# Tuning a minibinder against a Holliday junction resolvase

The target is a Holliday junction resolvase from the TACK group: MGASSYYKGRNREYYAMRLLKKKGWVCVRSAASHSPADILAAKNGVVRLIQVKSGKINLKERKDLKRWAKAFKAKAEVWHFKNGRIIKETLKIVKERRG

The starting binder: SKEKKKAAEPIKMFLGIVPGPEDVKEVKKIAKHLLKVHPKGAAAKMLKKIIKLLKKAVKKGVPVDDKLMKKMEKVAQ

A model of the two together, with the target as the first chain:
């Protein structure tokens, strides 16, 4: 019951934000249900779009996060809260062909 | 124009993430980092205007409310 209970829903998002802020990232939590990212973070000219999950991320969610990250010129990340641990996944962004 | 619509996309997405009662200082800081990532063209111009609005809100102690959101959304039109 202990560690896993404080990773429920909004608590997972706030915990992730605390970790990021400890490492010097400026963060906001998305209030909008339509955003594919739960957290938008920035430091030293790097922007990160982070989705916080307790389970699997489906193809639509993955696609939407990548699309937003491409438009933002940001990293797309999924933080999987699993068995009291965080497993961080960085999604690969396909670059547009030039010219 | 196609270029202006494409430049507005990340700004519109940013504004869609920006929460209502969140700390306006944090929102301003993130907008400044977005400007570093989008430093030229129409996107930069839009971001500079948005940052000005956010700076005003910070000085006045005003949260990111509906009035401020509408002003920022107009920048991205």
């Amino acid at each position: 019951m202990g560690a896993s209970s404080y990773y429920k829903g909004r608590n997972r998002e706030y915990y992730a934000m605390r970790l990021l802020k400890k490492k010097g990232w400026v963060c906001v939590r998305s209030a909008a249900s339509h955003s594919p990212a739960d957290i938008l973070a920035a430091k030293n000219g790097v922007v990160r779009l982070i989705q916080v999950k307790s389970g699997k991320i489906n193809l639509k969610e993955r696609k939407d996060l990548k699309r937003w990250a491409k438009a933002f010129k940001a990293k797309a990340e999924v933080w999987h809260f699993k068995n009291g641990r965080i497993i961080k996944e960085t999604l690969k962004i396909v670059k547009e062909r030039r010219g | 124009s196609k270029e202006k619509k494409k430049a507005a996309e990340p700004i519109k997405m940013f504004l869609g993430i920006v929460p209502g009662p969140e700390d306006v200082k944090e929102v301003k800081k993130i907008a400044k980092h977005l400007l570093k990532v989008h430093p030229k063209g129409a996107a930069a111009k839009m971001l500079k205007k948005i940052i000005k609005l956010l700076k005003k809100a910070v000085k006045k102690g005003v949260p990111v409310d509906d009035k401020l959101m509408k002003k920022m959304e107009k920048v991205a039109q």

Structures and outcomes here are computed, each effect coming from a comparison of predicted interfaces rather than from measurement.

## 1. What does M13F + F14Y + G16K do?

In the binder's first helix, Met13 touches target Trp68, Ala71 and Phe72, Phe14 meets target Leu40 and Phe72, and Gly16 grazes target Ala32. The predicted effect is positive, and this variant becomes the parent, the design that later changes build on. Phe13 keeps methionine's partners, Tyr14 retains only Phe72, and Lys16 reaches Trp68. Fuller cover of the target's aromatic rings may help, though no single change can be credited.

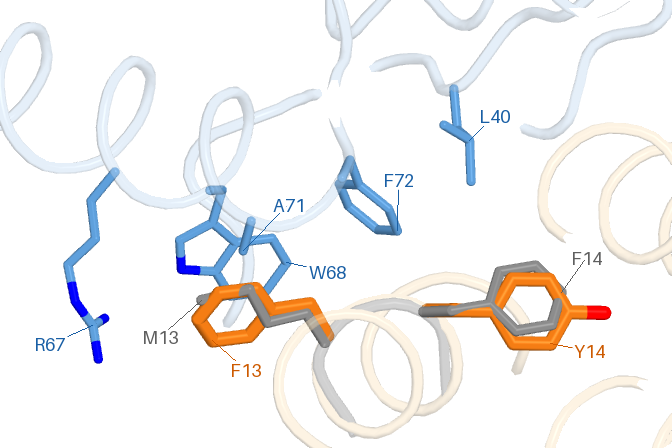
M13F and F14Y near target Leu40, Trp68, Ala71 and Phe72, with old side chains gray, new ones orange and target residues blue. Throughout, dashed lines are the polar contacts of just the one model drawn; the text follows the consensus of the predictions, so the two can differ.

## 2. How does K29L compare?

Lys29, in the binder's second helix, rests against target Val26. The variant ranks worse. Leucine keeps that contact, while binder Ile17 loses target Phe72. Lysine's carbon chain may already supply enough packing, with a charged tip better suited to water.

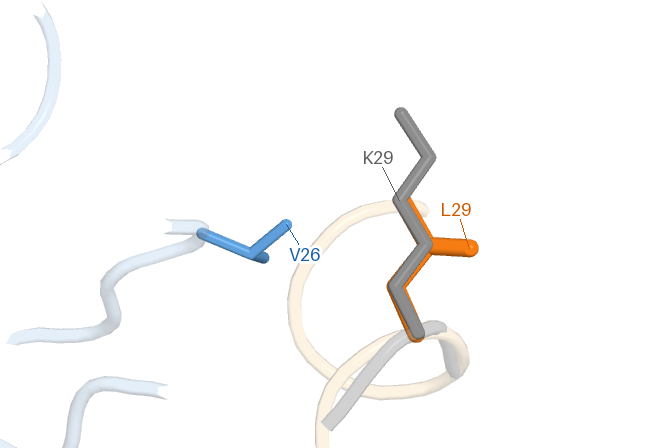
K29L beside target Val26.

## 3. What happens with F13L + L34V + K36L?

Binder Phe13 covers target Trp68, Ala71 and Phe72, while the second helix's Leu34 and Lys36 touch target Phe72 and Gly45 respectively. This variant comes out far behind in the prediction. Leu13 loses Ala71, as does binder Pro10; Val34 and Leu36 keep their partners. Smaller side chains may loosen the fit around Phe72, but the three effects cannot be separated.

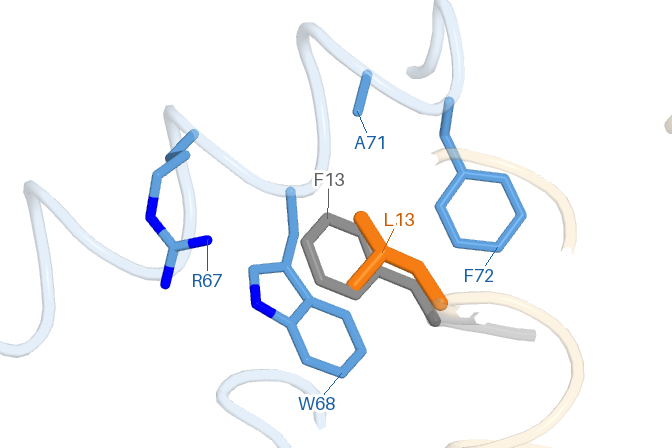
F13L near target Trp68, Ala71 and Phe72.

## 4. What follows from I17L?

Ile17, in the binder's first helix, sits among target Ser30, Leu40, Trp68 and Phe72. Predicted affinity is much lower. Leucine keeps all these partners and adds target Ala37, so contacts do not explain the drop. The site may need isoleucine's particular shape, which branches closer to the backbone.

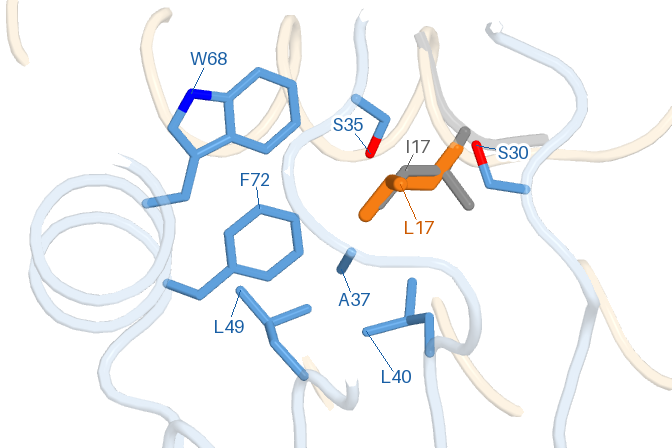
I17L among target Ser30, Ala37, Leu40, Trp68 and Phe72.

## 5. Where does E9Q + I17V + K36R land?

Binder Glu9, in the first helix, touches target Ala71, Ile17 occupies the site just described, and Lys36 meets target Gly45. The predicted effect is strongly negative. Gln9 has no lasting partner, Arg36 adds target Asn44, and Val17 loses Trp68 and Phe72. Valine, one carbon shorter, plausibly underfills the site, although the other changes may contribute.

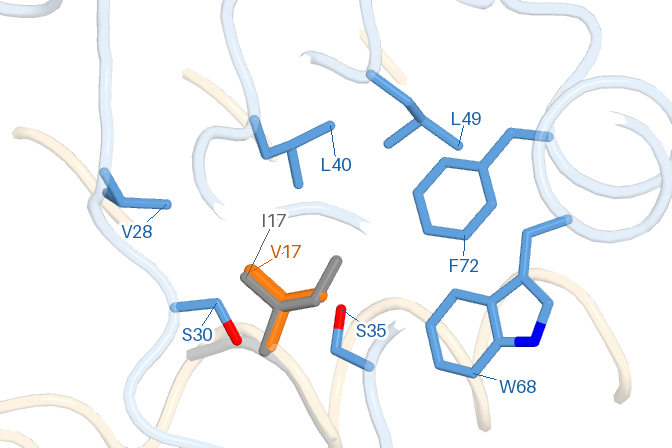
I17V near target Ser30, Leu40, Trp68 and Phe72.

## 6. How does E9D + P10V + K29F fare?

Binder Glu9 and Pro10 both touch target Ala71, Pro10 also meets target Phe72, and Lys29 lies on target Val26. The variant ranks far worse. Asp9 falls out of contact, Val10 keeps only Ala71, and Phe29 adds target Ala42. Binder Tyr14 also leaves Phe72, so thinner cover of that ring may be part of the cost.

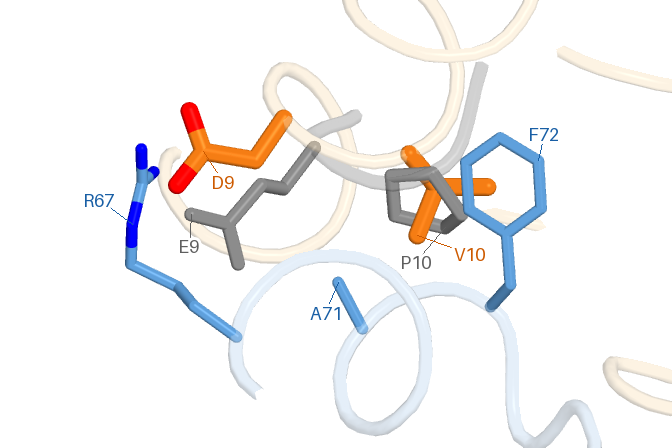
P10V and E9D near target Arg67, Ala71 and Phe72.

## 7. What is the effect of I17W?

The binder's Ile17 nestles between target Ser30, Leu40, Trp68 and Phe72. With tryptophan, predicted affinity is far lower. The binder cannot be placed reliably, so the new contacts are unknown. The double ring is probably too bulky for this space.

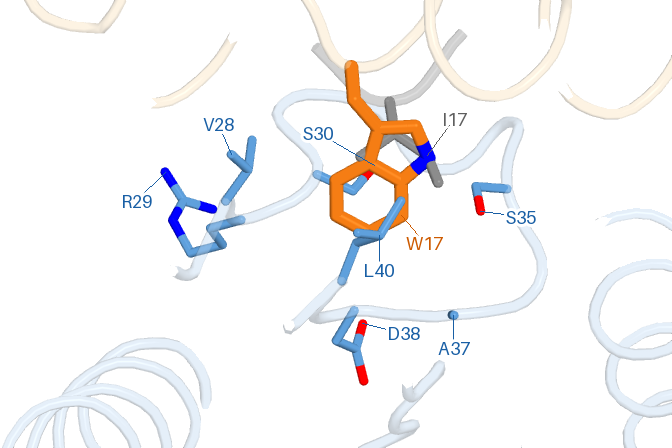
I17W near target Val28, Ser30, Ala37 and Leu40.

## 8. What does P10L do?

Pro10 lies within the binder's first helix, against target Ala71 and Phe72. The variant comes out ahead in the prediction and becomes the parent. Leu10 touches only Phe72, and binder Glu9 and Ile17 lose Ala71 and Phe72 respectively, so the gain is not from added contacts. Leucine may steady the helix by restoring the backbone hydrogen bond that proline cannot donate.

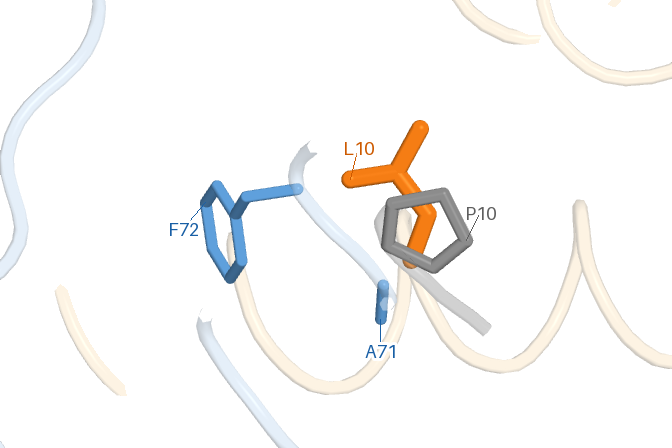
P10L beside target Ala71 and Phe72.

## 9. How does K2R + Y14F + E26A compare?

Binder Lys2 has no regular partner, Tyr14 touches target Phe72, and Glu26, in the second helix, meets target Val26. The ranking is about the same, and the parent stays. Arg2 forms a salt bridge with target Glu96, Phe14 regains target Leu40, and Ala26 only skims the target. Gains and losses may cancel, or each may matter little.

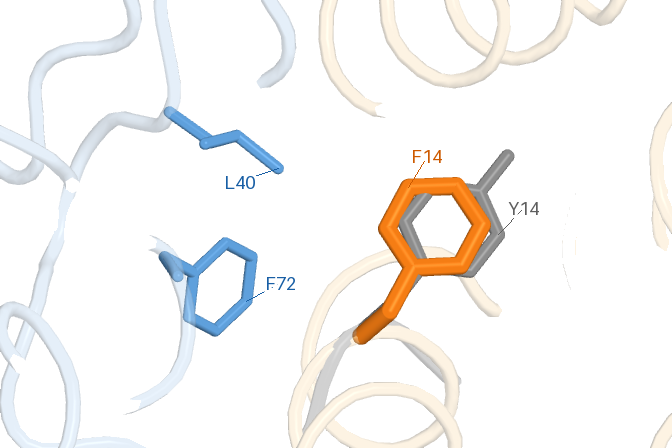
Y14F beside target Leu40 and Phe72.

## 10. What happens with K2Q + L10Y + L34M?

Binder Lys2 is free of the target, Leu10 touches target Phe72, and Leu34 meets target Val47 and Phe72. The predicted effect is large and negative. Gln2 remains free, Tyr10 hydrogen-bonds to the backbone of target Ala71, and Met34 loses Val47. Binder Lys16 and Ile17 both leave target Trp68, suggesting that the changes together unsettle the first helix.

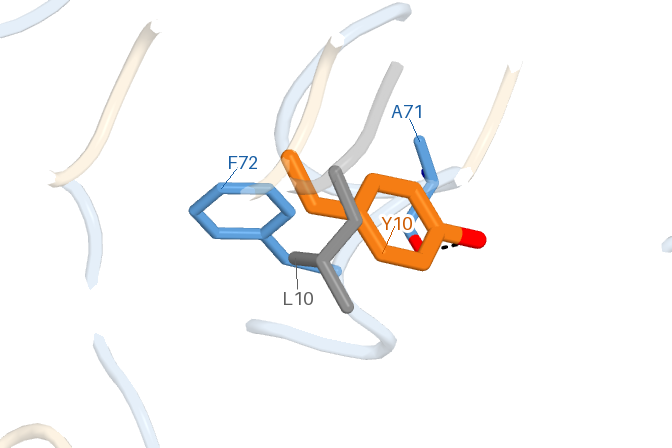
L10Y beside target Ala71 and Phe72.

## 11. What follows from H33N?

His33, in the binder's second helix, lies against target Ala42 and Lys43. Predicted affinity is essentially unchanged, so the change is not kept. Asn33 retains Ala42 and hydrogen-bonds to the backbone of target Asn44 and Gly45. Such bonds may simply replace bonds to water, bringing little net gain.

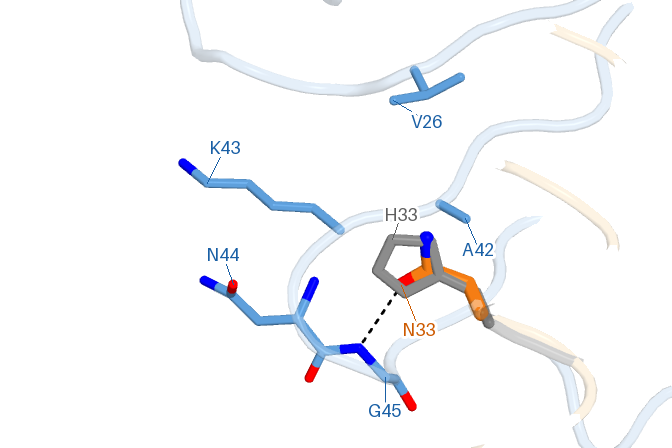
H33N near target Ala42, Lys43, Asn44 and Gly45.

## 12. Where does K6N + P19M + H33S land?

Binder Lys6, in the first helix, has no lasting contact, Pro19 in a loop brushes target Ala31, and His33 meets target Ala42 and Lys43. The variant comes out level in the prediction and is set aside. Asn6 stays unpaired, Met19 touches target Ala32, and Ser33 makes only glancing contact. Position 33 seems to contribute little, unless another change compensates.

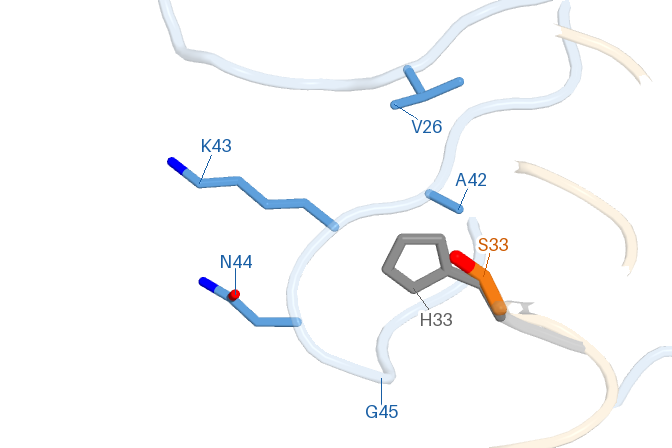
H33S near target Ala42, Lys43 and Asn44.

## 13. How does F13L + Y14F + H33N fare?

Binder Phe13 spans target Trp68, Ala71 and Phe72, Tyr14 touches Phe72, and His33 meets target Ala42 and Lys43. The predicted effect is neutral, leaving the parent in place. Leu13 loses Ala71, Phe14 adds target Leu40, and Asn33 repeats its backbone hydrogen bonds. Leucine is tolerable at 13 here, which shifts suspicion in variant 3 toward L34V or K36L, though the parents differ.

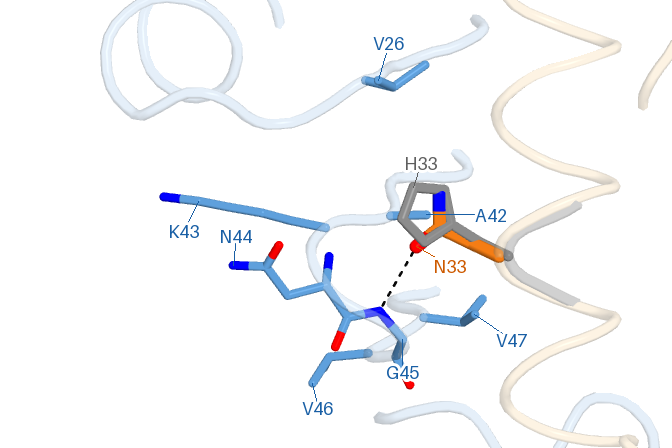
H33N near target Ala42, Asn44, Gly45 and Val47.

## 14. What is the effect of K2R + L10I + H38N?

Binder Lys2 is unpaired and Leu10 touches target Phe72. His38, in a binder loop, hydrogen-bonds to Phe72's backbone and lies against that residue and target Lys73. The variant ranks much worse. Arg2 finds no partner, Ile10 adds target Ala71, and Asn38 loses the hydrogen bond and most contact. That loss is a plausible cause, but binder Lys16 and Ile17 also leave target Trp68.

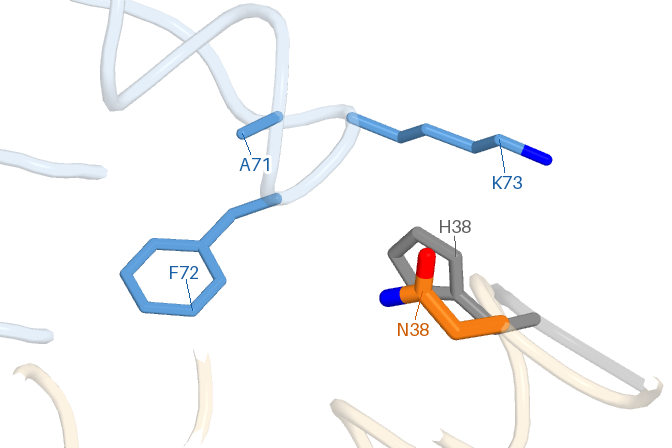
H38N near target Ala71, Phe72 and Lys73.

## 15. What does Y14D + K16M + E26L do?

Binder Tyr14, Lys16 and Glu26 touch target Phe72, Trp68 and Val26 respectively. Predicted affinity falls steeply. No dependable binding arrangement emerges. Replacing a ring with a charged aspartate beside Phe72 is a likely liability, though it is not tested alone.

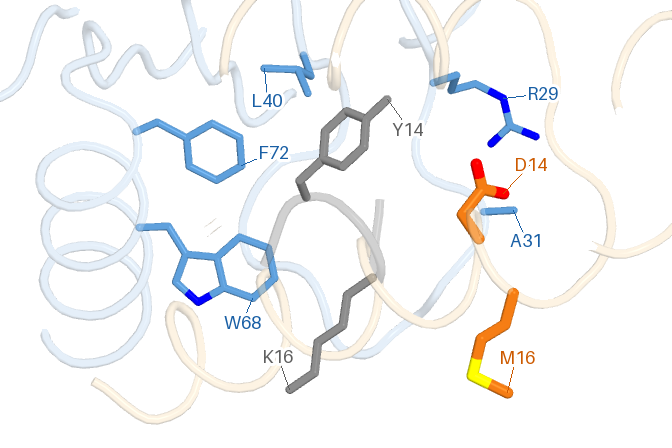
K16M and Y14D, overlaid on the parent's pose, near target Leu40, Trp68 and Phe72.

## 16. How does K16M + E26V + V37E compare?

Binder Lys16 touches target Trp68, Glu26 touches target Val26, and Val37, in the second helix, meets target Gly45 and Lys73. The prediction puts this variant far behind. Its position on the target is uncertain. Glutamate may suit valine's packing site poorly, but this variant also shares K16M and a greasier residue 26 with the previous one, so the cause remains open.

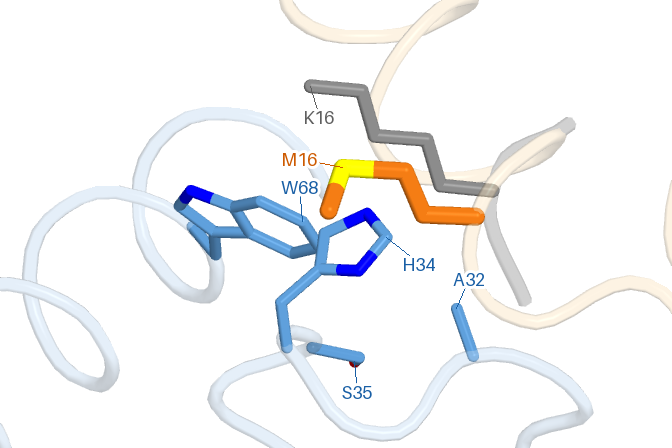
K16M near target Ala32, His34 and Trp68.

## 17. What happens with E9L + I17T + I30N?

In this parent, binder Glu9 forms a salt bridge with target Arg67, and Ile17 touches target Ser30, Leu40 and Trp68. The second helix's Ile30 lies on target Val26, Leu40 and Ala41. The predicted effect is strongly negative, with no trustworthy placement of the binder. Making both isoleucines polar probably undermines the hydrophobic packing around Leu40, and leucine cannot form the salt bridge.

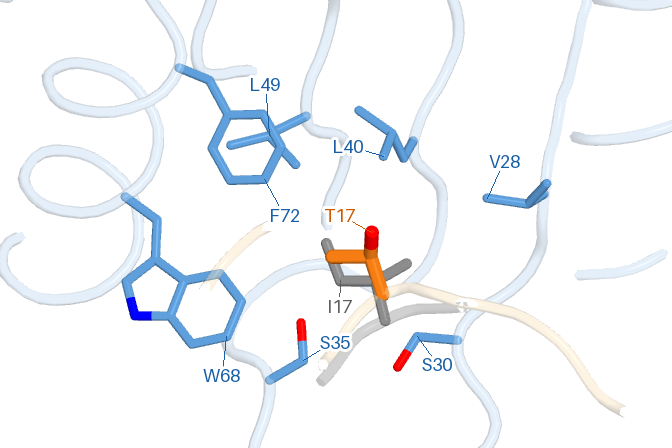
I17T, overlaid on the parent's pose, near target Ser30, Leu40 and Trp68.

## 18. Where does L10D + F13V + I17N land?

Binder Leu10, Phe13 and Ile17 together cover target Ser30, Leu40, Trp68, Ala71 and Phe72. The variant ranks far worse. The binder shifts: Asp10 forms a salt bridge with target Arg67, Val13 only grazes Trp68, and Asn17 makes a backbone-to-backbone hydrogen bond with target Ala31. These polar links apparently cannot replace the hydrophobic face.

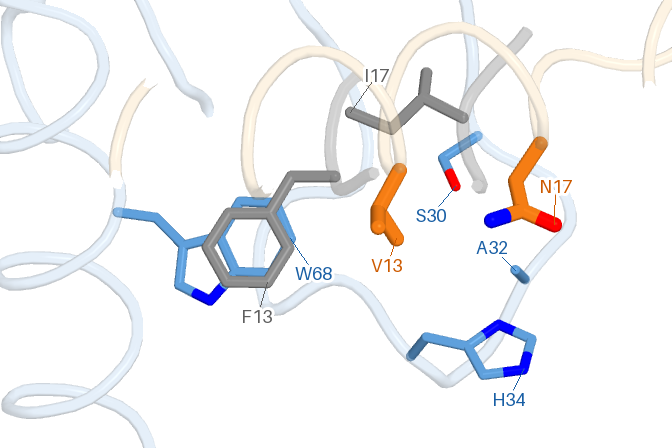
I17N and F13V, with the parent overlaid on the variant's pose, near target Ser30, Ala32, His34 and Trp68.

## 19. What follows from K16Q?

The binder's Lys16 lies along target Trp68. Predicted affinity holds about steady, and the parent stays. Gln16 keeps Trp68 and adds target His34, suggesting that a long polar side chain suffices without a positive charge.

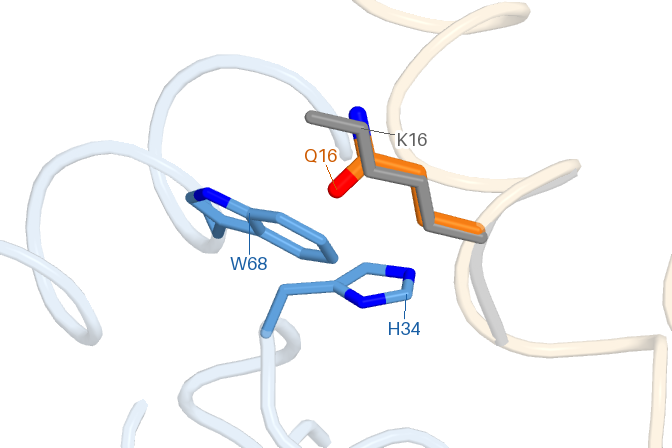
K16Q beside target His34 and Trp68.

## What the target wants

The best design is variant 8, which carries P10L + M13F + F14Y + G16K and ranks better than the start, with a confidently predicted interface: SKEKKKAAELIKFYLKIVPGPEDVKEVKKIAKHLLKVHPKGAAAKMLKKIIKLLKKAVKKGVPVDDKLMKKMEKVAQ

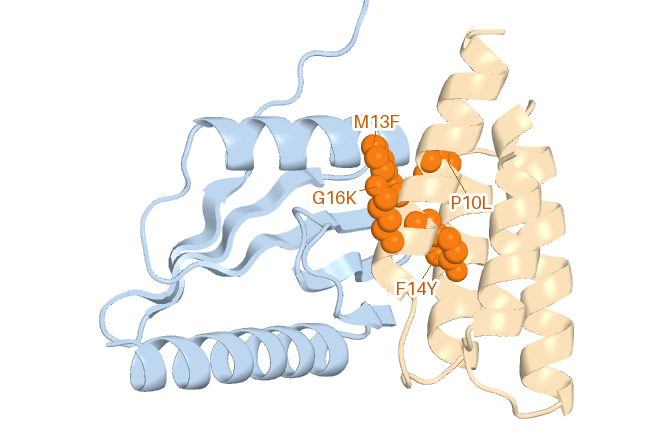
The final complex, target pale blue and binder pale orange, with side chains that differ from the start as orange spheres.

The predictions favor a closely fitted hydrophobic face against target Leu40, Trp68 and Phe72. On the binder, that means isoleucine at 17, where even leucine costs heavily, and leucine over proline at 10. Phenylalanine or, in one combination, leucine serves at 13, an aromatic ring at 14, and lysine or glutamine at 16.

Further along the binder, they favor lysine over leucine at 29 and tolerate small polar residues at 33. Ile30, Leu34, Val37 and His38, with its backbone hydrogen bond, look worth keeping, as does Glu9 opposite target Arg67, though each was changed only alongside others. The predictions argue against reshaping position 17, putting polar or charged groups into the hydrophobic face, and trading close packing for extra hydrogen bonds or salt bridges.